# Designing a nanobody against a Streptomyces barstar domain protein

The target is a barstar (barnase inhibitor) domain-containing protein from Streptomyces.

Target sequence: MQTSTHSIRPLSASETVPASAKEILGTRCRTNIDLYAEWASVLGFPAWFGHNWTAFEDCLRTLADGSGPVTIVLRNAALLLEDEGPRELGVFLDILESNAFGLLLLDDSACDLGRLARRVTAAGFSLSALAEG

Starting nanobody, numbered sequentially rather than by an antibody scheme: QVQLQESGGGLVQAGGSLRLSCAASGSGSPSSKSGWYRQAPGKLRELVAAIYRLGYELYADSVKGRFTISRDNAKNTVYLQMNSLKAEDTAVYYCNARISVKGLILDYWGQGTQVTVSS

Folding the sequences together gives this model.
């Protein structure tokens, strides 16, 4: 049975973080500007990376094309774009989904993941659809 | 498959306006992102404007306030309204549509339309 590599979902209680995963800190992704910097640092975006959603998308696609699927774990996931409105979260999710880019969501608190789940729904996304990939 | 056809380019005096159109034909899923790129001779292709599936619009800094991207889903057409044109806007403008189908990412490009801004 094949598991989708591009799902956006919480890490289940029985799962462990893959050793090959790149770890991104939600504490550093509260705004779009902070998110661009954290992702660029962790994933090695070029120095000329323009800090905007289109440049972010282009860098992600170049990374995937060059090195193949990348497993990303977002720690403190509830803080993801917490200081932005639902439109920014929606664009982020649309970029990941549209480029077949998966994301494992971790947070120490189930309540905090519930808060993120409500924000995902408010941004116009279905959590079950994102989890299926 | 999907074909993209740009139209509306041409010669215009600085300060003038043009409206580019990008009509999509063929069957296919709705695009996750549509946009306009441009390329001047000897330069790299650069993003001008994009519109995402949920309506978020993005503009290059050099065109903010002068260009507006819009979409008419009934006509399967994306527009770029270009006002206050400058000589540095001279380029071939390309339409792009990105479609994700069952984990495949498909990028479609038009053949381009020339925009020339005379001083």
């Amino acid at each position: 049975m094949q598991t989708s590599t591009h799902s956006i979902r919480p890490l289940s209680a029985s799962e462990t973080v893959p050793a090959s995963a790149k770890e991104i800190l939600g504490t550093r992704c509260r705004t779009n500007i902070d998110l661009y910097a954290e992702w660029a640092s962790v994933l090695g975006f070029p120095a000329w990376f323009g800090h905007n959603w289109t440049a972010f998308e282009d860098c992600l696609r170049t990374l995937a094309d060059g090195s193949g699927p990348v497993t990303i774990v977002l720690r403190n996931a509830a803080l993801l774009l917490e200081d932005e409105g639902p439109r920014e979260l929606g664009v982020f999710l649309d970029i990941l989904e549209s480029n077949a880019f998966g994301l494992l969501l971790l947070d120490d608190s189930a309540c905090d993941l519930g808060r993120l789940a409500r924000r995902v729904t408010a941004a116009g996304f279905s959590l079950s659809a994102l989890a299926e990939g | 498959q999907v074909q993209l056809q740009e139209s509306g380019g041409g010669l215009v005096q600085a300060g003038g306006s043009l409206r580019l159109s990008c009509a999509a034909s063929g069957s296919g899923s709705p695009s996750s992102k549509s946009g306009w790129y441009r390329q001047a001779p000897g330069k790299l292709r650069e993003l001008v404007a994009a519109i995402y599936r949920l309506g978020y619009e993005l503009y290059a800094d050099s065109v903010k306030g002068r260009f507006t991207i819009s979409r008419d889903n009934a006509k399967n057409t994306v527009y770029l309204q270009m006002n206050s044109l400058k000589a540095e806007d001279t380029a071939v403008y390309y339409c792009n549509a990105r479609i994700s189908v069952k984990g495949l990412i498909l990028d479609y490009w038009g053949q381009g339309t020339q925009v020339t801004v005379s001083s």

All structures and changes in binding described here come from computation, not measurement.

## CDR2 and the target surface around Asp94

The first variant carries L54R in the binder's CDR2. The starting design has no reliable placement on the target, so Leu54 has no contacts to assign. The L54R variant shows better predicted binding. Arg54 forms salt bridges with target Asp94 and Glu97, hydrogen-bonds to the backbone of Gly124 and rests against Phe125. A long, positive side chain probably suits this acidic patch in a way leucine cannot. This variant becomes the template, the design on which further mutations are made.

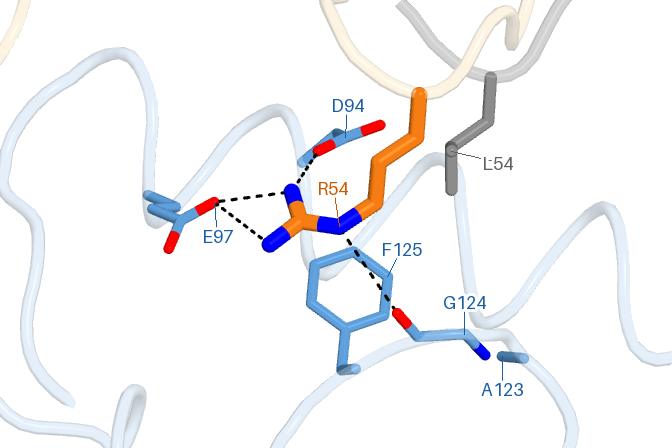
L54R, with the old side chain in gray, the new one in orange, and target residues including Asp94, Glu97 and Phe125 in blue. Only one of the repeated predictions is pictured each time, with dashes for its possible hydrogen bonds; the discussion ignores those that don't recur across predictions.

E57G removes the side chain of binder Glu57, whose backbone hydrogen-bonds to target Arg87. Upon this mutation, the complex is predicted to form about as readily, and the template is unchanged. Gly57 makes no lasting contact, and some CDR3 contacts rearrange, so the glutamate appears to contribute little.

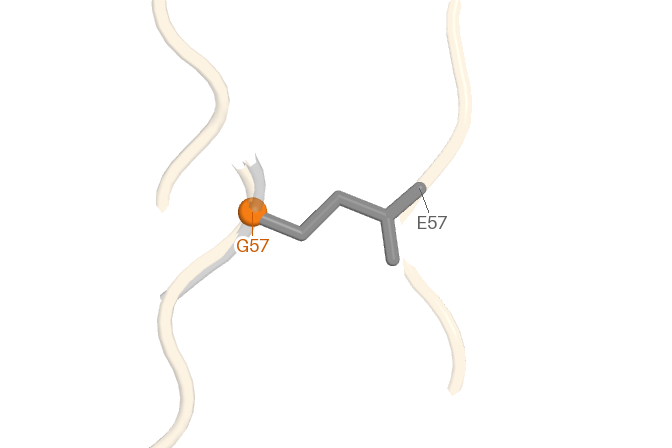
E57G, with the old binder laid onto the new pose and no target residue near enough to draw.

R54Y and G103D come together. Binder Arg54 holds the acidic patch, while Gly103 in CDR3 only grazes target His6 and Ala100. Following these mutations, the binder is expected to bind far less tightly, and neither is kept. No dependable pose emerges. Losing the arginine's salt bridges is a plausible cause, but the new aspartate may also be responsible.

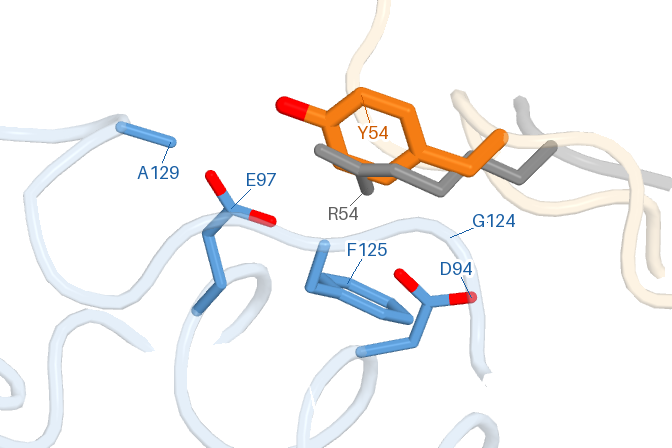
R54Y beside target Asp94, Glu97, Gly124 and Phe125.

Y56H changes binder Tyr56, which lies against target Arg87, Gly90 and Val91 and hydrogen-bonds to the backbone of Ala123. With Y56H introduced, computed affinity rises sharply, giving a new template. His56 still covers Gly90 and Val91 and now hydrogen-bonds to Asp94. Elsewhere, binder Ser32 meets target Ser98, and binder Arg98 forms a salt bridge with target Asp65. The smaller polar ring may let the whole binder settle more favorably.

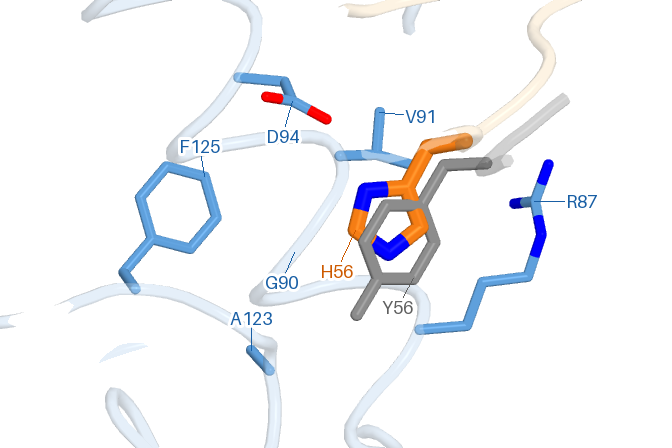
Y56H among target Arg87, Gly90, Val91, Asp94 and Ala123.

## CDR3 and CDR2 along the target's helices

S100E alters binder Ser100 in CDR3, which touches target Ser98 and hydrogen-bonds to the backbone of Glu97. The S100E variant shows essentially unchanged binding in the model and is set aside. Glu100 merely brushes target His6, and binder Ile105 loses contact with target Asn99. The serine's interactions therefore seem dispensable.

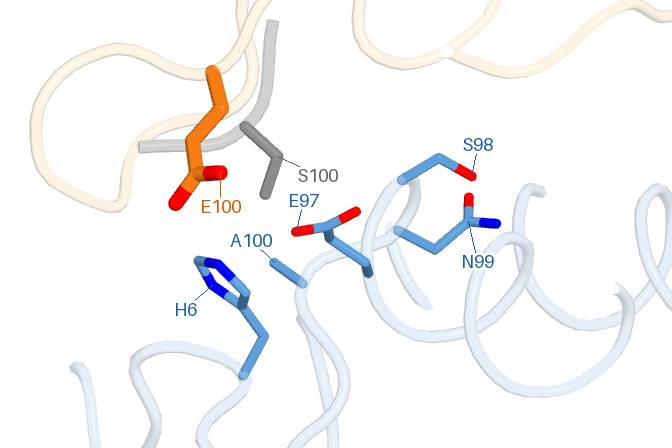
S100E near target His6, Glu97, Ser98 and Asn99.

L58I swaps binder Leu58, which sits against target Trp53 and Thr54, for its isomer. Upon L58I, the modelled complex forms more readily, and the mutation joins the template. Ile58 keeps those neighbors and also reaches target Val91. Binder Arg98 trades its salt bridge with target Asp65 for one with target Glu57, and leans on target Ser98. Isoleucine branches closer to the backbone, a shape that may fit this largely nonpolar spot better.

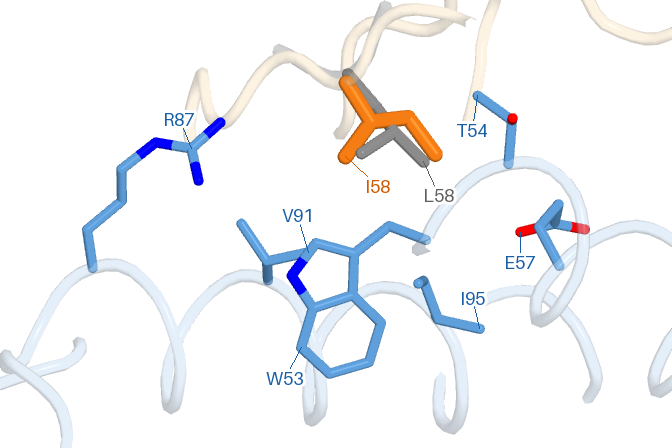
L58I with target Trp53, Thr54, Glu57 and Val91.

The next variant combines H56Y with I105P. Binder His56 contacts target Gly90, Val91 and Asp94, while Ile105 in CDR3 rests on target Asn99 and Ala100. Following both mutations, the binder is predicted to bind more tightly, and both are carried forward. Tyr56 recovers its contacts with Arg87 and the Ala123 backbone, and Pro105 touches Ala100. Binder Arg54 and Arg98 gain hydrogen bonds to target Asp94 and Ser98 respectively, while binder Tyr37 and Ser100 lose theirs. Binder Lys33 is also no longer close to the like charge of target Arg61.

Histidine outperformed tyrosine earlier, so it is tempting to credit proline with stiffening the loop. Without I105P alone, however, the gain belongs to the pair.

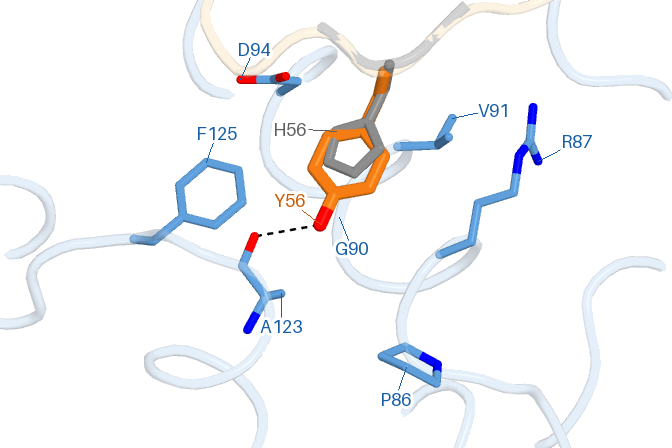
H56Y against target Arg87, Gly90, Val91, Asp94 and Ala123.

E57D shortens binder Glu57, still linked to target Arg87 through its backbone. With E57D introduced, predicted affinity holds about steady, so the template keeps glutamate. Asp57 retains the backbone hydrogen bond and adds a salt bridge to Arg87. An ion pair can gain little once the cost of shedding water is paid, which may be the case here.

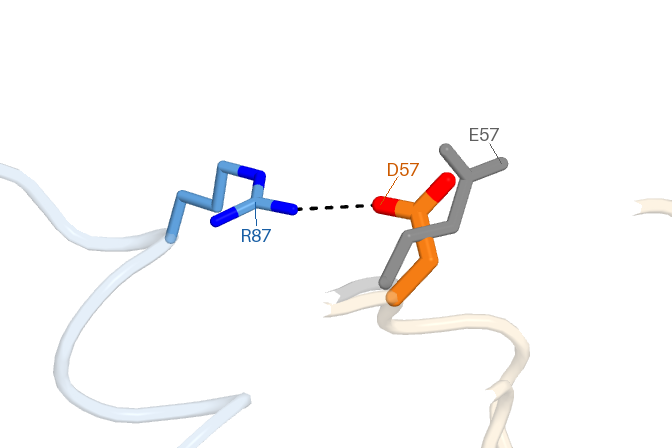
E57D next to target Arg87.

## Target Glu57, Ser98 and the helix face at Gly90

R98K changes binder Arg98 in CDR3. The arginine forms a salt bridge with target Glu57 and hydrogen-bonds to target Ser98 and Asn99, despite lying near the positive Arg61. The R98K variant shows much poorer predicted binding and is dropped. Lys98 still touches Ser98 and bonds to Asn99, but the Glu57 bridge is gone. Binder Asp107 loses its bridge to target Arg61, and binder Arg54 loses part of its hold on Asp94. Charge alone seems insufficient: arginine's broad guanidinium group can probably link partners that lysine's amine cannot span.

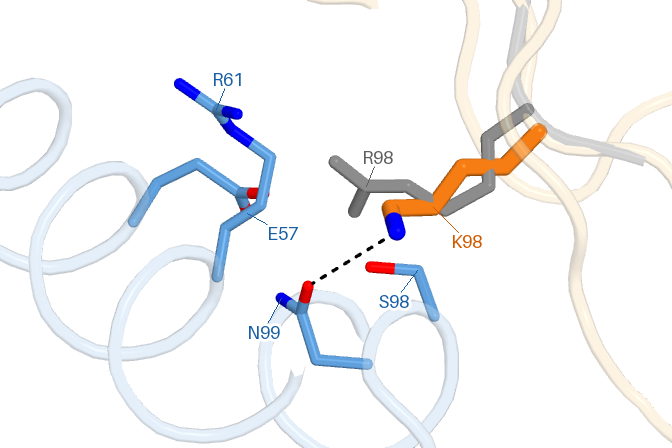
R98K among target Glu57, Arg61, Ser98 and Asn99.

Y56K and R98D replace both the binder's ring over target Gly90 and Val91 and its arginine paired with target Glu57. Upon these mutations, the complex is expected to form far less readily, and the template stands. The binder cannot be placed with any certainty. Aspartate may repel target Glu57, and lysine may pack poorly beside the positive Arg87, but their effects cannot be separated.

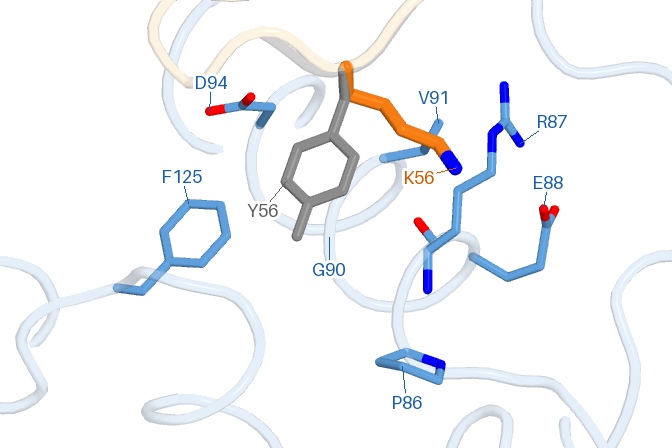
Y56K, with the variant laid onto the earlier design's pose, near target Arg87, Gly90, Val91 and Asp94.

Y56F removes only the hydroxyl of binder Tyr56, the residue that bonds to the backbone of target Ala123 and covers Arg87, Gly90 and Val91. Following Y56F, the binder is predicted to bind far less tightly, so tyrosine stays. Again there is no trustworthy pose to inspect. Since histidine also serves well here, the position likely needs a ring that can make a hydrogen bond.

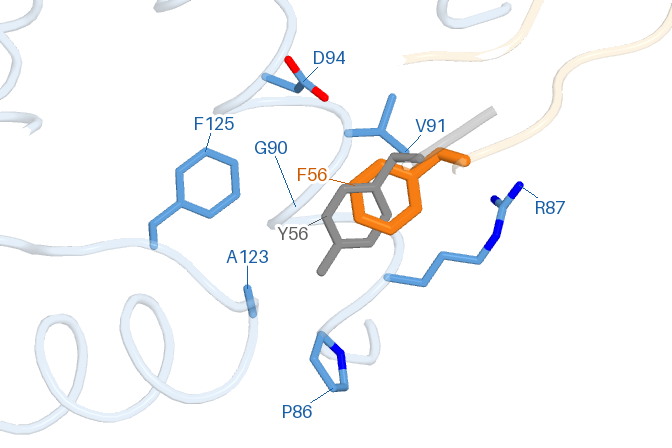
Y56F beside target Arg87, Gly90, Val91 and Ala123.

## From target Trp53 across to Ser98

I58E puts a charge where binder Ile58 meets target Trp53, Thr54 and Val91. With I58E introduced, computed affinity falls steeply, and the mutation is discarded. The binder shifts, with Glu58 leaving Val91 to touch target Asn52 and hydrogen-bond to Trp53 and Thr54. Some new packing appears, but binder Lys33 and Leu47 no longer press against target Glu57, nor binder Ser32 against target Ser98. The new polar contacts apparently cannot make up for the disturbed fit.

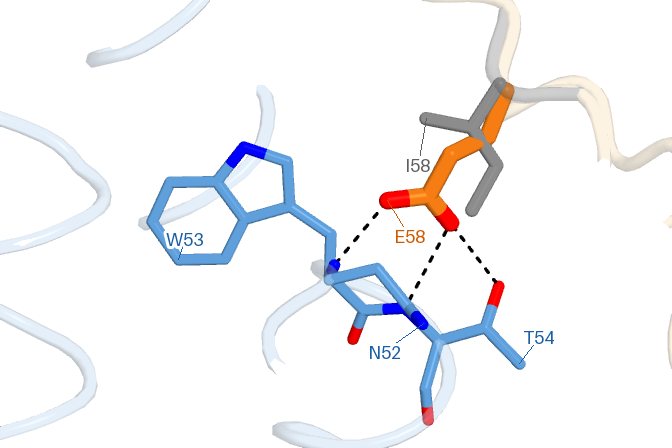
I58E, with the old binder laid onto the new pose, near target Asn52, Trp53 and Thr54.

Y52N is paired with Y56F. Binder Tyr52 hydrogen-bonds to target Glu57 and lies across Asp94, Ile95 and Ser98, while Tyr56 stretches from target Arg87 to Ala123. This variant shows far poorer binding in the model and is not kept. Asn52 contacts only Asp94, and Phe56 only Gly90 and Val91. Binder Lys33 gains a salt bridge to Asp94 as Arg54 loosens there. Lost aromatic packing may matter, but Y56F is already damaging alone, so the cost of Y52N is unknown.

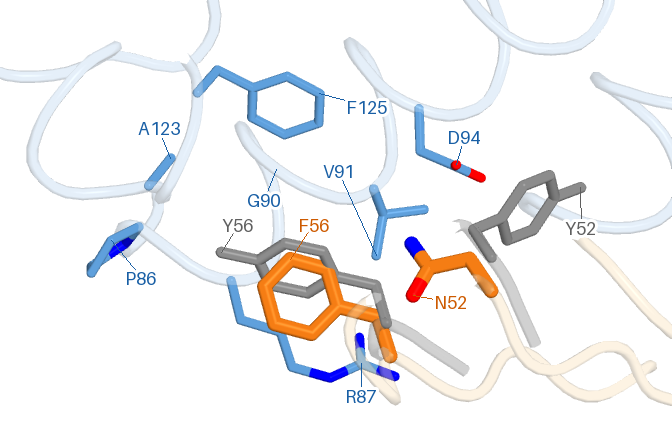
Y56F and Y52N, with target Arg87, Gly90, Val91, Asp94 and Ala123.

S32R and R54Y change binder Ser32, which touches target Ser98 from CDR1, and binder Arg54, the partner of target Asp94 and Glu97. Upon these mutations, the predicted complex forms much less readily, leaving the template as it is. The binder finds no convincing orientation. Both variants containing R54Y behave this way, which points toward the lost arginine, although neither isolates it.

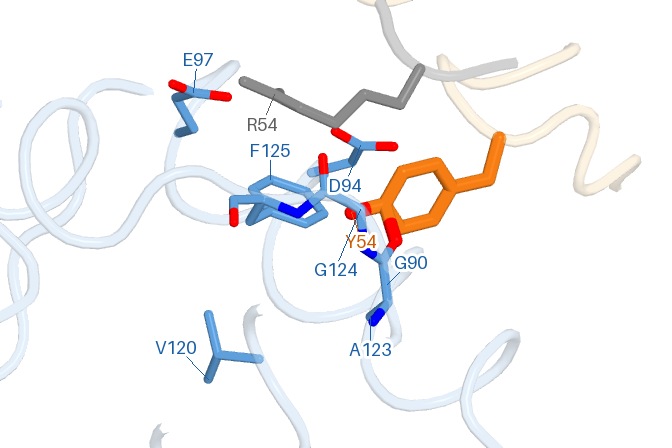
R54Y near target Asp94, Glu97, Gly124 and Phe125.

R98N puts a short, neutral amide in place of binder Arg98, which links target Glu57, Ser98 and Asn99. Following R98N, the binder is expected to hold the target far less tightly, and arginine is retained. Asn98 scarcely reaches target Ser98, and binder Ser32, Lys33 and Leu47 lose packing contacts. Together with the lysine result, this suggests that arginine's reach helps seat the surrounding interface.

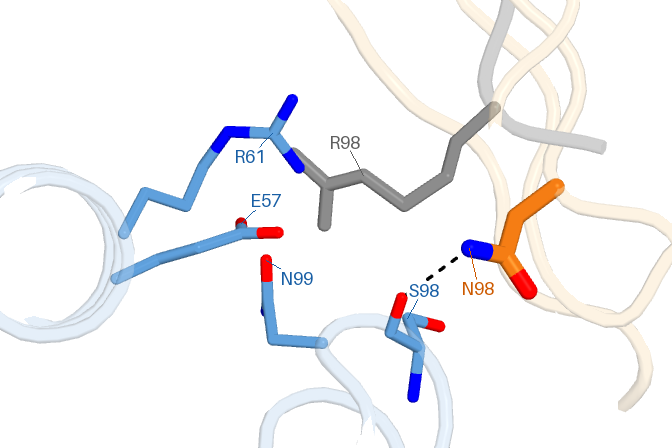
R98N with target Glu57, Arg61, Ser98 and Asn99.

I58L returns leucine to the place where binder Ile58 touches target Trp53, Thr54 and Val91. With I58L introduced, modelled affinity falls, so isoleucine stays. Leu58 touches the same residues, now including Val91, and binder Arg98 gains contact with target Arg61. The contacts do not explain the loss, but the preference for isoleucine agrees with the earlier swap.

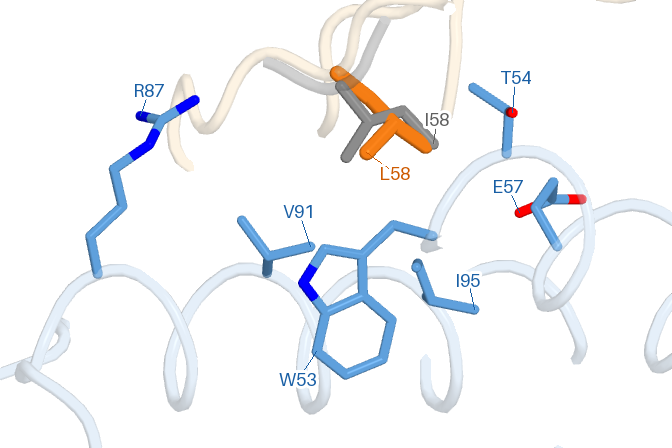
I58L against target Trp53, Thr54 and Val91.

Y59E changes binder Tyr59, a CDR2 residue that only skims target Thr54. The Y59E variant shows about the same predicted binding and is not adopted. Glu59 makes equally marginal contact, so the position probably lies too near the rim to matter much.

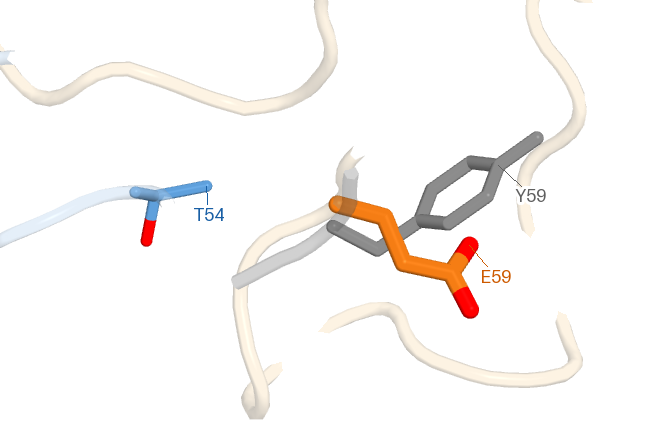
Y59E near target Thr54.

## The whole interface

The best design carries L54R, L58I and I105P, with position 56 back at its original tyrosine. It is predicted to bind far better than the starting nanobody, through a confidently modelled interface.

Final sequence: QVQLQESGGGLVQAGGSLRLSCAASGSGSPSSKSGWYRQAPGKLRELVAAIYRRGYEIYADSVKGRFTISRDNAKNTVYLQMNSLKAEDTAVYYCNARISVKGLPLDYWGQGTQVTVSS

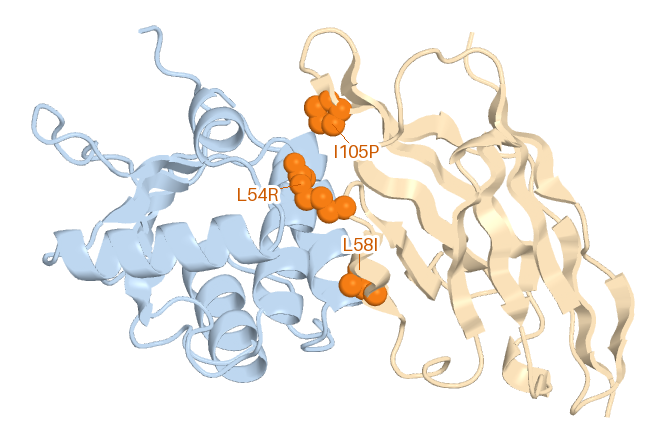
The final complex, with the target in pale blue, the binder in pale orange and side chains that differ from the start as orange spheres.

The predictions favor arginine at binder position 54, facing target Asp94 and Glu97, and at position 98, linking target Glu57, Ser98 and Asn99. At binder position 56 they favor a ring able to hydrogen-bond, tyrosine or histidine, over target Gly90 and Val91. At position 58 they prefer isoleucine against target Trp53, Thr54 and Val91. Binder Tyr52 and Pro105 belong to the best interface, though neither is tested alone. Binder positions 57, 59 and 100 tolerate the substitutions tried but gain nothing from them.

The predictions argue against replacing either arginine, even with lysine at 98, against removing the hydroxyl of Tyr56, and against putting an acidic side chain at 58. Even conservative swaps can be costly at these central positions, and an added salt bridge or hydrogen bond does not by itself improve predicted binding.